Biochemist: A loop proline, gripped by two binder helices, marks this site on bacterial NADH pyrophosphatase.

The target is: MATPEFIQHLRRSIGHDLLWLPGCTAVVLHEGRVLLGRRADNGNWGLITGIVEPGEDPGVATRRECLEETGVEITVDALVRVKAGGEVQFPNGDRCQFLDHTFLCSYLSGDARVADDESLAVDWYPVDELPPMPEHQAERLRAALEFTGRTGFES

The starting 88-residue minibinder is: GRRRSRRARRRAEQFIVFIETYRRLLEKYGSPEAAEERLYRIMYRSGDFGQDDDDEGLSTLEDIRRVLAFLREHPGKSPEEVVDELDL

Predicted starting complex, target first:
């Protein structure tokens, strides 16, 4: 199905009104490299991200999204940061605001590949030779690389 | 041919990718409605589409709407033709 069924169901009731959704971001590290995906909608490289579904814990969602998009199995090692994003608007008028959960993850197994039709490419990049990416993605990566054992959050 | 700044060239490339993806999804799923729903899933999953600290985000949303409408009416145009005709 296109968008997750629970979102489609909600949209039938609330139309385009703002949805607050929990999101997840995987910073998957292996031997000095990070796993990135190239988005099919605009060609930009970025971290593996996704939506946490009803009844799903964010770390579980992170592992699921990485496997679905890339075929890579990971361990989810630490919650690096929890941060509310700004409002996003989609071309159909839908409005969302994501509460992002960024996780530090380790490669476990699998050959990184395009595993769905939502990415153009999947690859490992040296953390010191990154492709261009949006600032908010770079912030998540930086937070994971600088992680000292204490989860970051605004208060 | 048209001359573009580095930023404008990058933006045009993004729309070429968008159009190519729309067409691949249209072929795979069989209708504009199904293709667009799949595009929206990609955008939702990333959580950063249309998110912007300036007017560029609103302009991008309007341009995507223009592209989608144009493609429904002119399915045979090349991605480069679409970018040129819509002045993207």

Structural biologist: Every structure and binding outcome here is computed rather than measured. The baseline means the best design so far. Substituted residues are the binder's, and their contact partners are the target's.

Biochemist: In helix 2, Arg38 hydrogen-bonds to Met1 and salt-bridges Asp117 and Glu118; in helix 3, Ile64 touches Pro91. Does binding survive Arg38Ser + Ile64Tyr intact?

Structural biologist: Yes, and it is predicted to improve, making this the baseline. Ser38 holds Met1 but loses the bridges, Tyr64 keeps Pro91, and binder Tyr40 gains Phe90 packing and an Asn92 hydrogen bond. Better seating may explain it, though neither substitution is isolated.

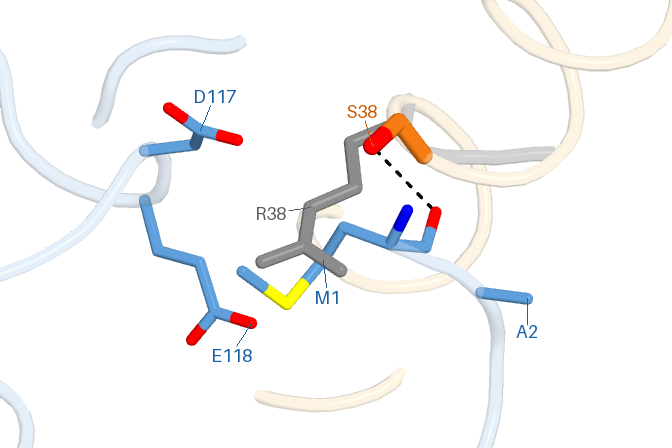
Arg38Ser (old side chain gray, new orange) near target Met1, Asp117 and Glu118 (blue). Each close-up shows one of several predicted models, with close polar atoms joined by dashes; only those that persist from model to model count as bonds in the text.

Biochemist: Arg41, in helix 2, lies against the target's first three residues and pairs with Glu118; loop residue Phe49 touches Phe90 and Pro91. Say whether Arg41Gln + Phe49Leu raises binding.

Structural biologist: It doesn't; it lowers predicted binding. Gln41 reaches Pro4 but loses Met1 and Glu118, while Leu49 keeps only Pro91. Either loss could matter.

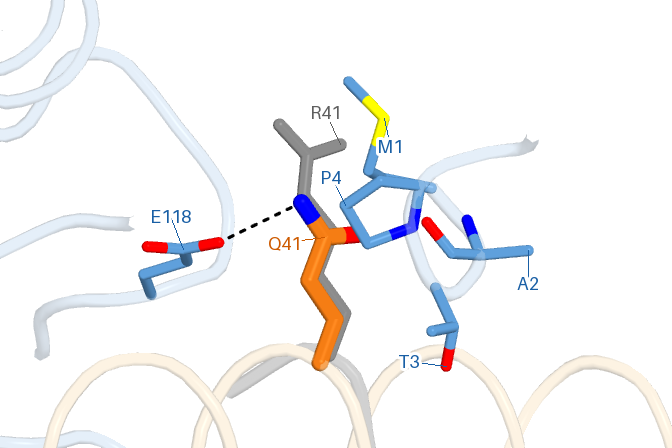
Arg41Gln near target Met1, Pro4 and Glu118.

Biochemist: Helix 1's Arg24 and Tyr29 both bond to Asp117, and Tyr29 touches Met1. Verdict on Arg24Leu + Tyr29Lys?

Structural biologist: Detrimental, as modelled. Neither replacement makes a lasting contact, suggesting that Asp117 needs well-placed polar partners.

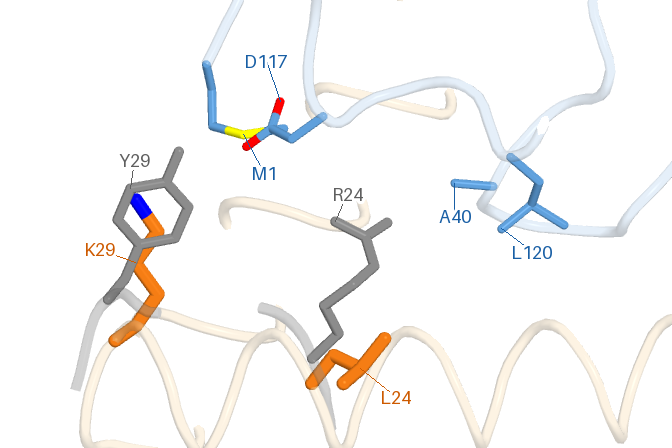
Arg24Leu + Tyr29Lys near target Met1 and Asp117.

Biochemist: Helix 2's Met43 touches Asp41, Phe90 and Pro91; Tyr64 meets Pro91. Does binding survive Met43Phe + Tyr64Thr intact?

Structural biologist: Yes, intact in the prediction, probably because both keep their partners. Ties leave the baseline unchanged.

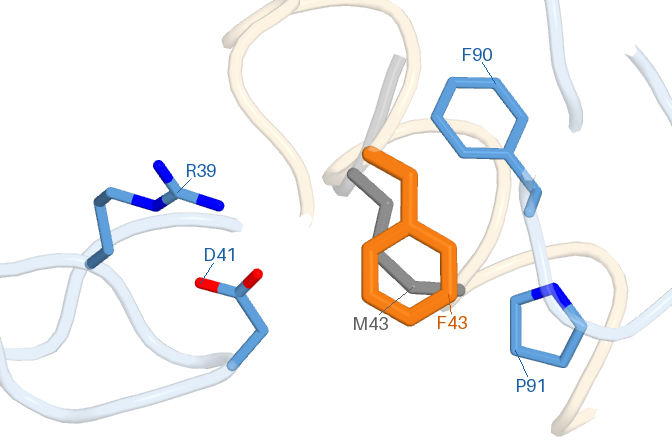
Met43Phe near target Asp41, Phe90 and Pro91.

Biochemist: Phe49 rests against Phe90 and shares Pro91 with Tyr64. Say whether Phe49Trp + Tyr64Leu raises binding.

Structural biologist: It doesn't; computed binding is flat. Leu64 keeps Pro91, while Trp49 switches to Asp41 and Asn42, perhaps an even trade.

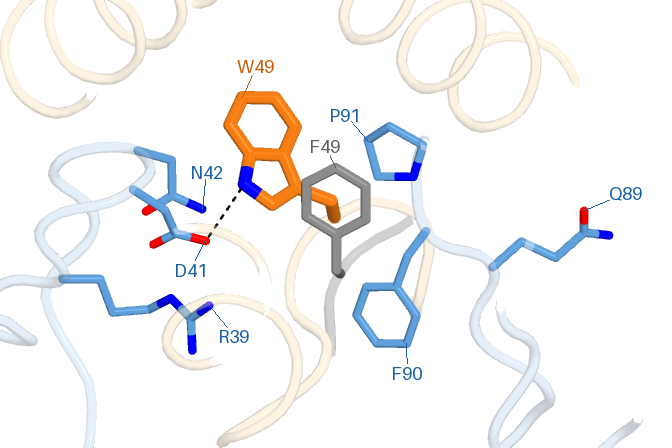
Phe49Trp near target Asp41, Asn42, Phe90 and Pro91.

Biochemist: Helix 1's Gln14 touches Asn42 and hydrogen-bonds to Asn44; Arg41 pairs with Glu118. Verdict on Gln14Tyr + Arg41Thr?

Structural biologist: Predicted to be detrimental. Tyr14 keeps only Asn44, and Thr41 bonds to Thr3 but loses Glu118. The new bonds apparently cannot cover the losses.

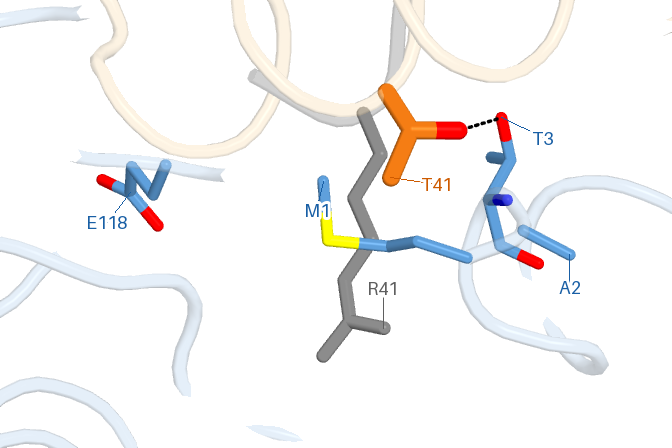
Arg41Thr near target Thr3 and Glu118.

Biochemist: Arg41 and its helix neighbor Arg45 share Glu118; Arg45 also pairs with Glu69. Does binding survive Arg41Trp + Arg45Lys intact?

Structural biologist: Yes, modelled binding holds. Trp41 spreads onto Pro4, Ile7 and Ile51, while Lys45 bridges Glu65, Glu69 and Glu118, plausibly offsetting Arg41's lost bridge.

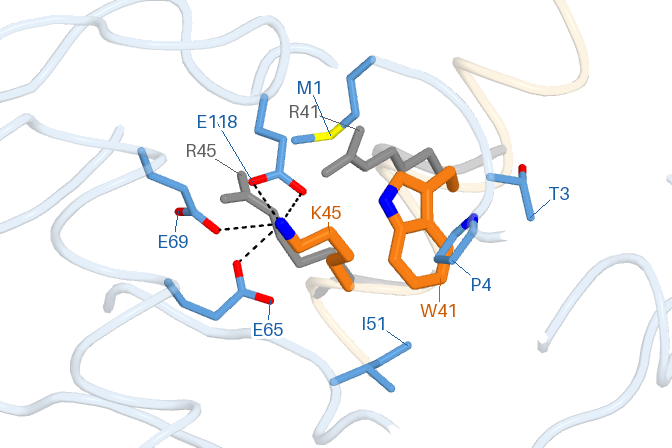
Arg41Trp + Arg45Lys near target Pro4, Ile51, Glu65, Glu69 and Glu118.

Biochemist: Met43 and helix 3's Leu61 both cover Phe90 and Pro91. Say whether Met43Ser + Leu61Phe raises binding.

Structural biologist: It doesn't; expected binding falls. Ser43 hydrogen-bonds to Asp41 but leaves Pro91, and Phe61 adds Gly93. Lost nonpolar bulk at 43 or crowding at 61 could be responsible.

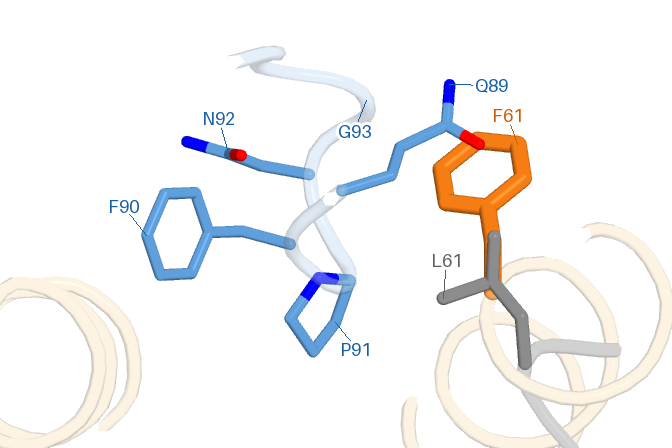
Leu61Phe near target Phe90, Pro91 and Gly93.

Biochemist: Helix 2's Tyr40 lies along Phe90, Pro91 and Asn92; the loop's Gly47 grazes Val88 and Phe98. Verdict on Tyr40Ser + Gly47Val?

Structural biologist: Neutral, by prediction. Ser40 nearly disengages, while Val47 nestles against Gly23, Thr49, Gly50, Phe98 and Asp100. Gain and loss may cancel.

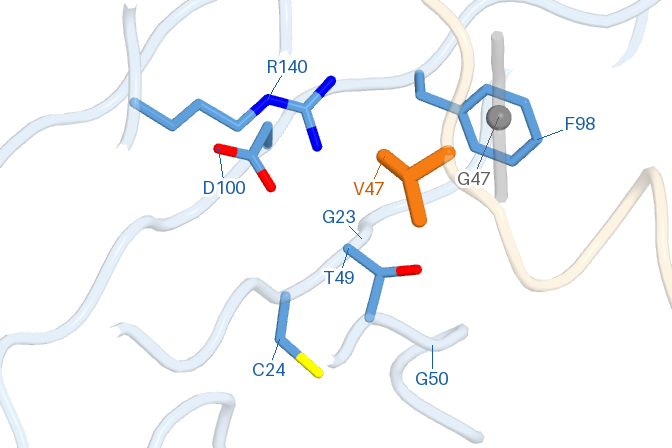
Gly47Val near target Gly23, Thr49, Phe98 and Asp100.

Biochemist: Helix 2's Leu39 has no stable partner; the loop's Asp48 salt-bridges Arg39 and hydrogen-bonds to His136. Does binding survive Leu39Phe + Asp48Ile intact?

Structural biologist: No, predicted binding weakens sharply. Phe39 reaches Asp41, and Ile48 touches only Phe98. Removing the charge that complements target Arg39 is a likely cause, though Phe39 may contribute.

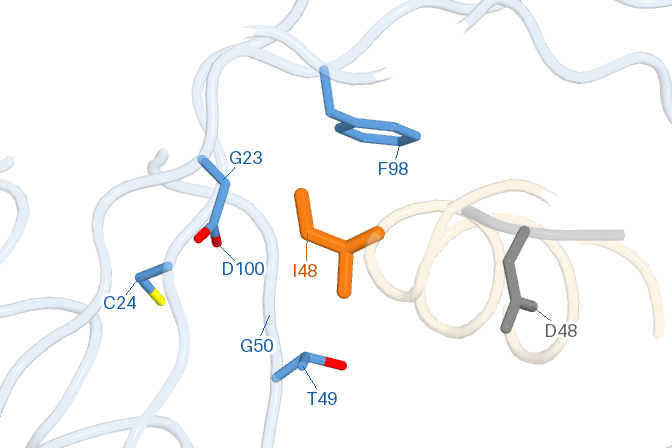
Asp48Ile near target Thr49 and Phe98, with the old binder laid onto the new pose.

Biochemist: Phe49 and Tyr64 both lean on Pro91. Say whether Phe49Ser + Tyr64Ser raises binding.

Structural biologist: It doesn't; it lowers computed binding. Ser64 still touches Pro91, but Ser49 meets only Gly86. Two small polar residues probably cover this nonpolar patch poorly.

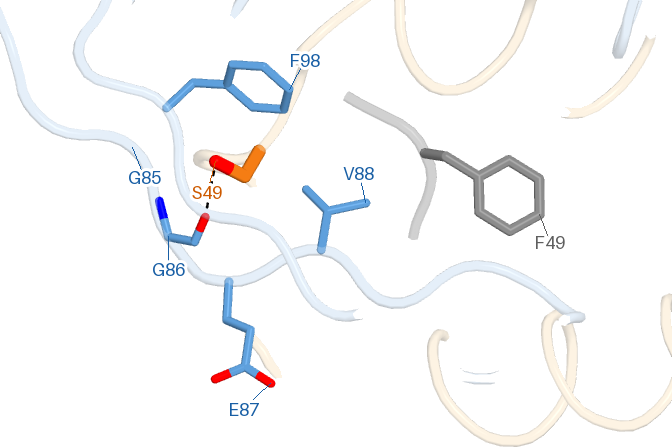
Phe49Ser near target Gly86 and Val88, with the old binder laid onto the new pose.

Biochemist: Helix 1's Val17 touches Asn42 and Gly43; helix 2's Ser46 hydrogen-bonds to Arg39. Verdict on Val17Ile + Ser46Gly?

Structural biologist: Neutral, as modelled. Ile17 keeps both partners. Gly46 only brushes Arg39, but the binder backbone at 42 and 45 now bonds to that arginine, possibly compensating.

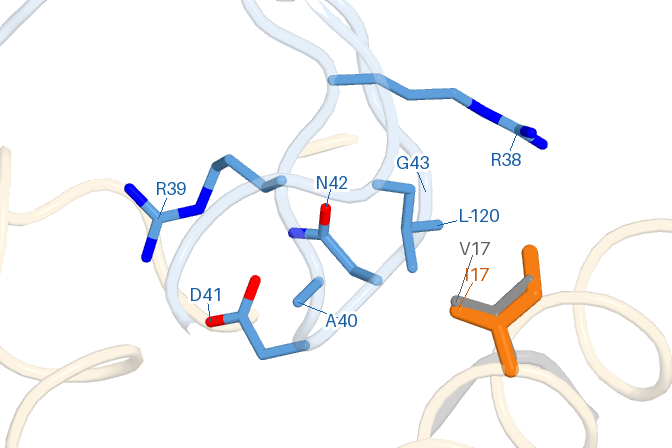
Val17Ile near target Asn42 and Gly43.

Biochemist: In helix 2, Glu37 touches Ala2, while Arg41 spans the target's N-terminus and Glu118. Does binding survive Glu37Asp + Arg41Asn intact?

Structural biologist: Yes, intact as computed. Both replacements make backbone hydrogen bonds to Thr3. Arg41's salt bridge is gone, so it seems dispensable in this candidate.

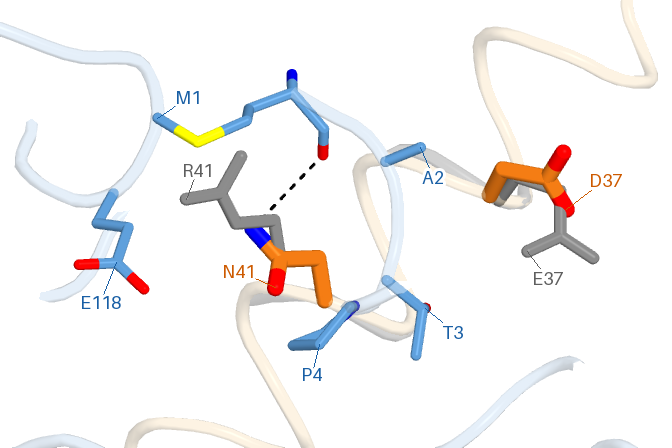
Glu37Asp + Arg41Asn near target Ala2, Thr3 and Glu118.

Biochemist: Also in helix 2, Ser38 bonds to Met1, and Ile42 sits against Asp41 and Glu118. Say whether Ser38Trp + Ile42Asn raises binding.

Structural biologist: It doesn't; predicted binding drops steeply. Trp38 leaves Met1 for Asp117, which loses binder Leu25 and Tyr29, and Asn42 hydrogen-bonds to Asp41. The bulky ring may displace helix 1's contacts, or position 42 may need nonpolar packing.

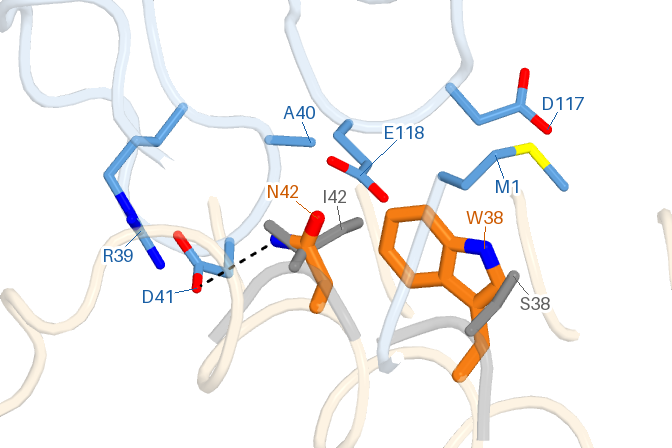
Ser38Trp + Ile42Asn near target Met1, Asp41, Asp117 and Glu118.

Biochemist: Helix 2's Tyr44 sits among Ile7, Leu21, Ile51 and Phe90, hydrogen-bonding to Arg11 and Asp94; Arg41 pairs with Glu118. Verdict on Arg41Gln + Tyr44Trp?

Structural biologist: Detrimental in the prediction. Trp44 loses Arg11 and Ile51, and Gln41 loses Glu118. The pocket may prefer tyrosine's hydroxyl, but both candidates carrying Gln41 fare worse, so the cause is uncertain.

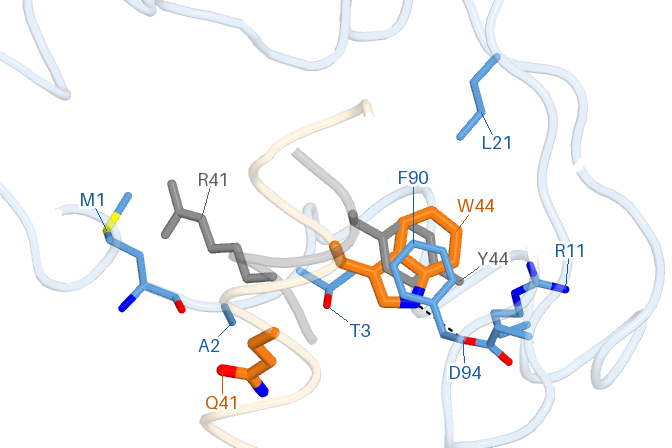
Arg41Gln + Tyr44Trp near target Arg11, Leu21, Phe90 and Asp94.

Biochemist: Tyr40 and Leu61 both contact Phe90 and Pro91. Does binding survive Tyr40Gln + Leu61Thr intact?

Structural biologist: Yes, it is expected to hold. Both leave Pro91 but keep Phe90; hydrogen bonds from Gln40 to Asn92 and Thr61 to Gln89's backbone may make up the difference.

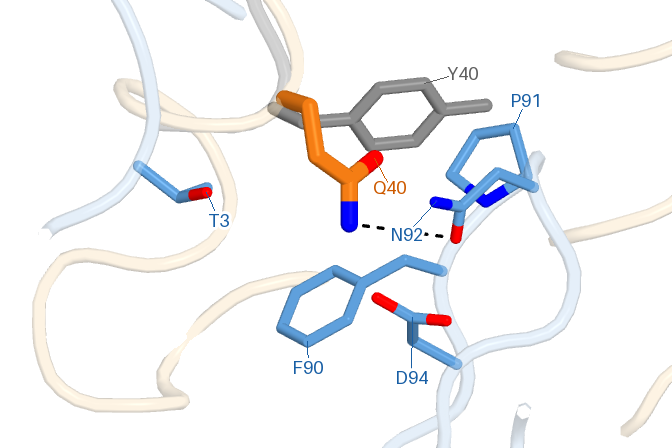
Tyr40Gln near target Phe90, Pro91 and Asn92.

Biochemist: In helix 1, Val17 touches Asn42 and Gly43, and Leu25 touches Asp117. Say whether Val17Thr + Leu25Phe raises binding.

Structural biologist: It does, by prediction, and both are kept. Thr17 retains only Asn42, and Phe25 still meets Asp117, which hardly explains the gain. A subtle repositioning may help: binder Leu39 gains Asp41, binder Ile42 gains Ala40, and binder Asp48 adds a backbone bond to Arg39.

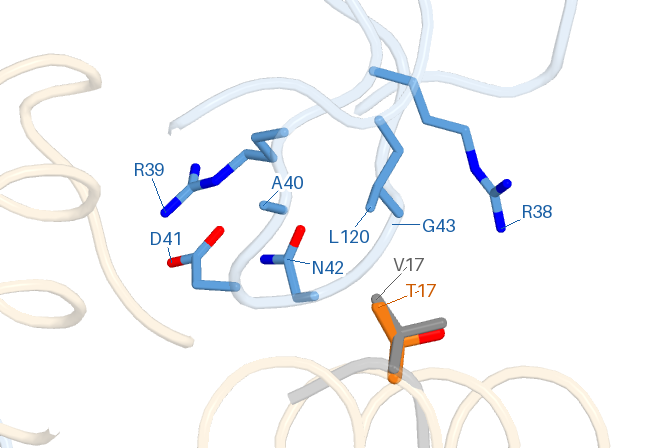
Val17Thr near target Asn42 and Gly43.

Biochemist: Which design is best overall?

Structural biologist: That candidate, carrying Val17Thr + Leu25Phe + Arg38Ser + Ile64Tyr. It is predicted to bind better than the start, with a confidently modelled interface.

Its sequence is: GRRRSRRARRRAEQFITFIETYRRFLEKYGSPEAAEESLYRIMYRSGDFGQDDDDEGLSTLEDYRRVLAFLREHPGKSPEEVVDELDL

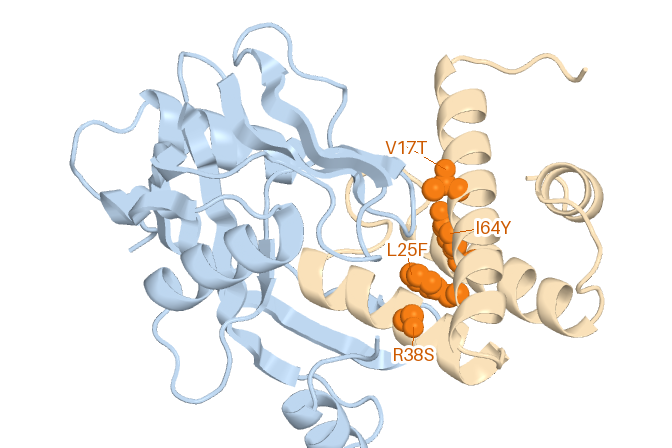
The final complex, target pale blue and binder pale orange, with side chains that differ from the start as orange spheres.

Biochemist: What does this target want from a binder?

Structural biologist: Substitutions come in pairs here, so individual preferences are inferences. The predictions favor aspartate at binder position 48, facing target Arg39 and His136, and arginine or lysine at 45, facing Glu69 and Glu118. They favor keeping binder Tyr44 in its pocket, isoleucine at 42 and a small serine at 38. Around target Asp117, they favor polar partners such as Tyr29 alongside Phe25, whose benefit is seen only together with Thr17.

For the target's Phe90 and Pro91 patch, they favor a sizeable nonpolar residue at binder position 43 and an aromatic at 49, while 40, 61 and 64 tolerate some variety. Binder Arg41 appears replaceable, but only in some pairings. They disfavor shrinking 43 or 49 to serine and stripping Asp117 of its partners. Most of all, they disfavor a nonpolar 48 combined with a bulkier 39, and a bulky 38 combined with a polar 42.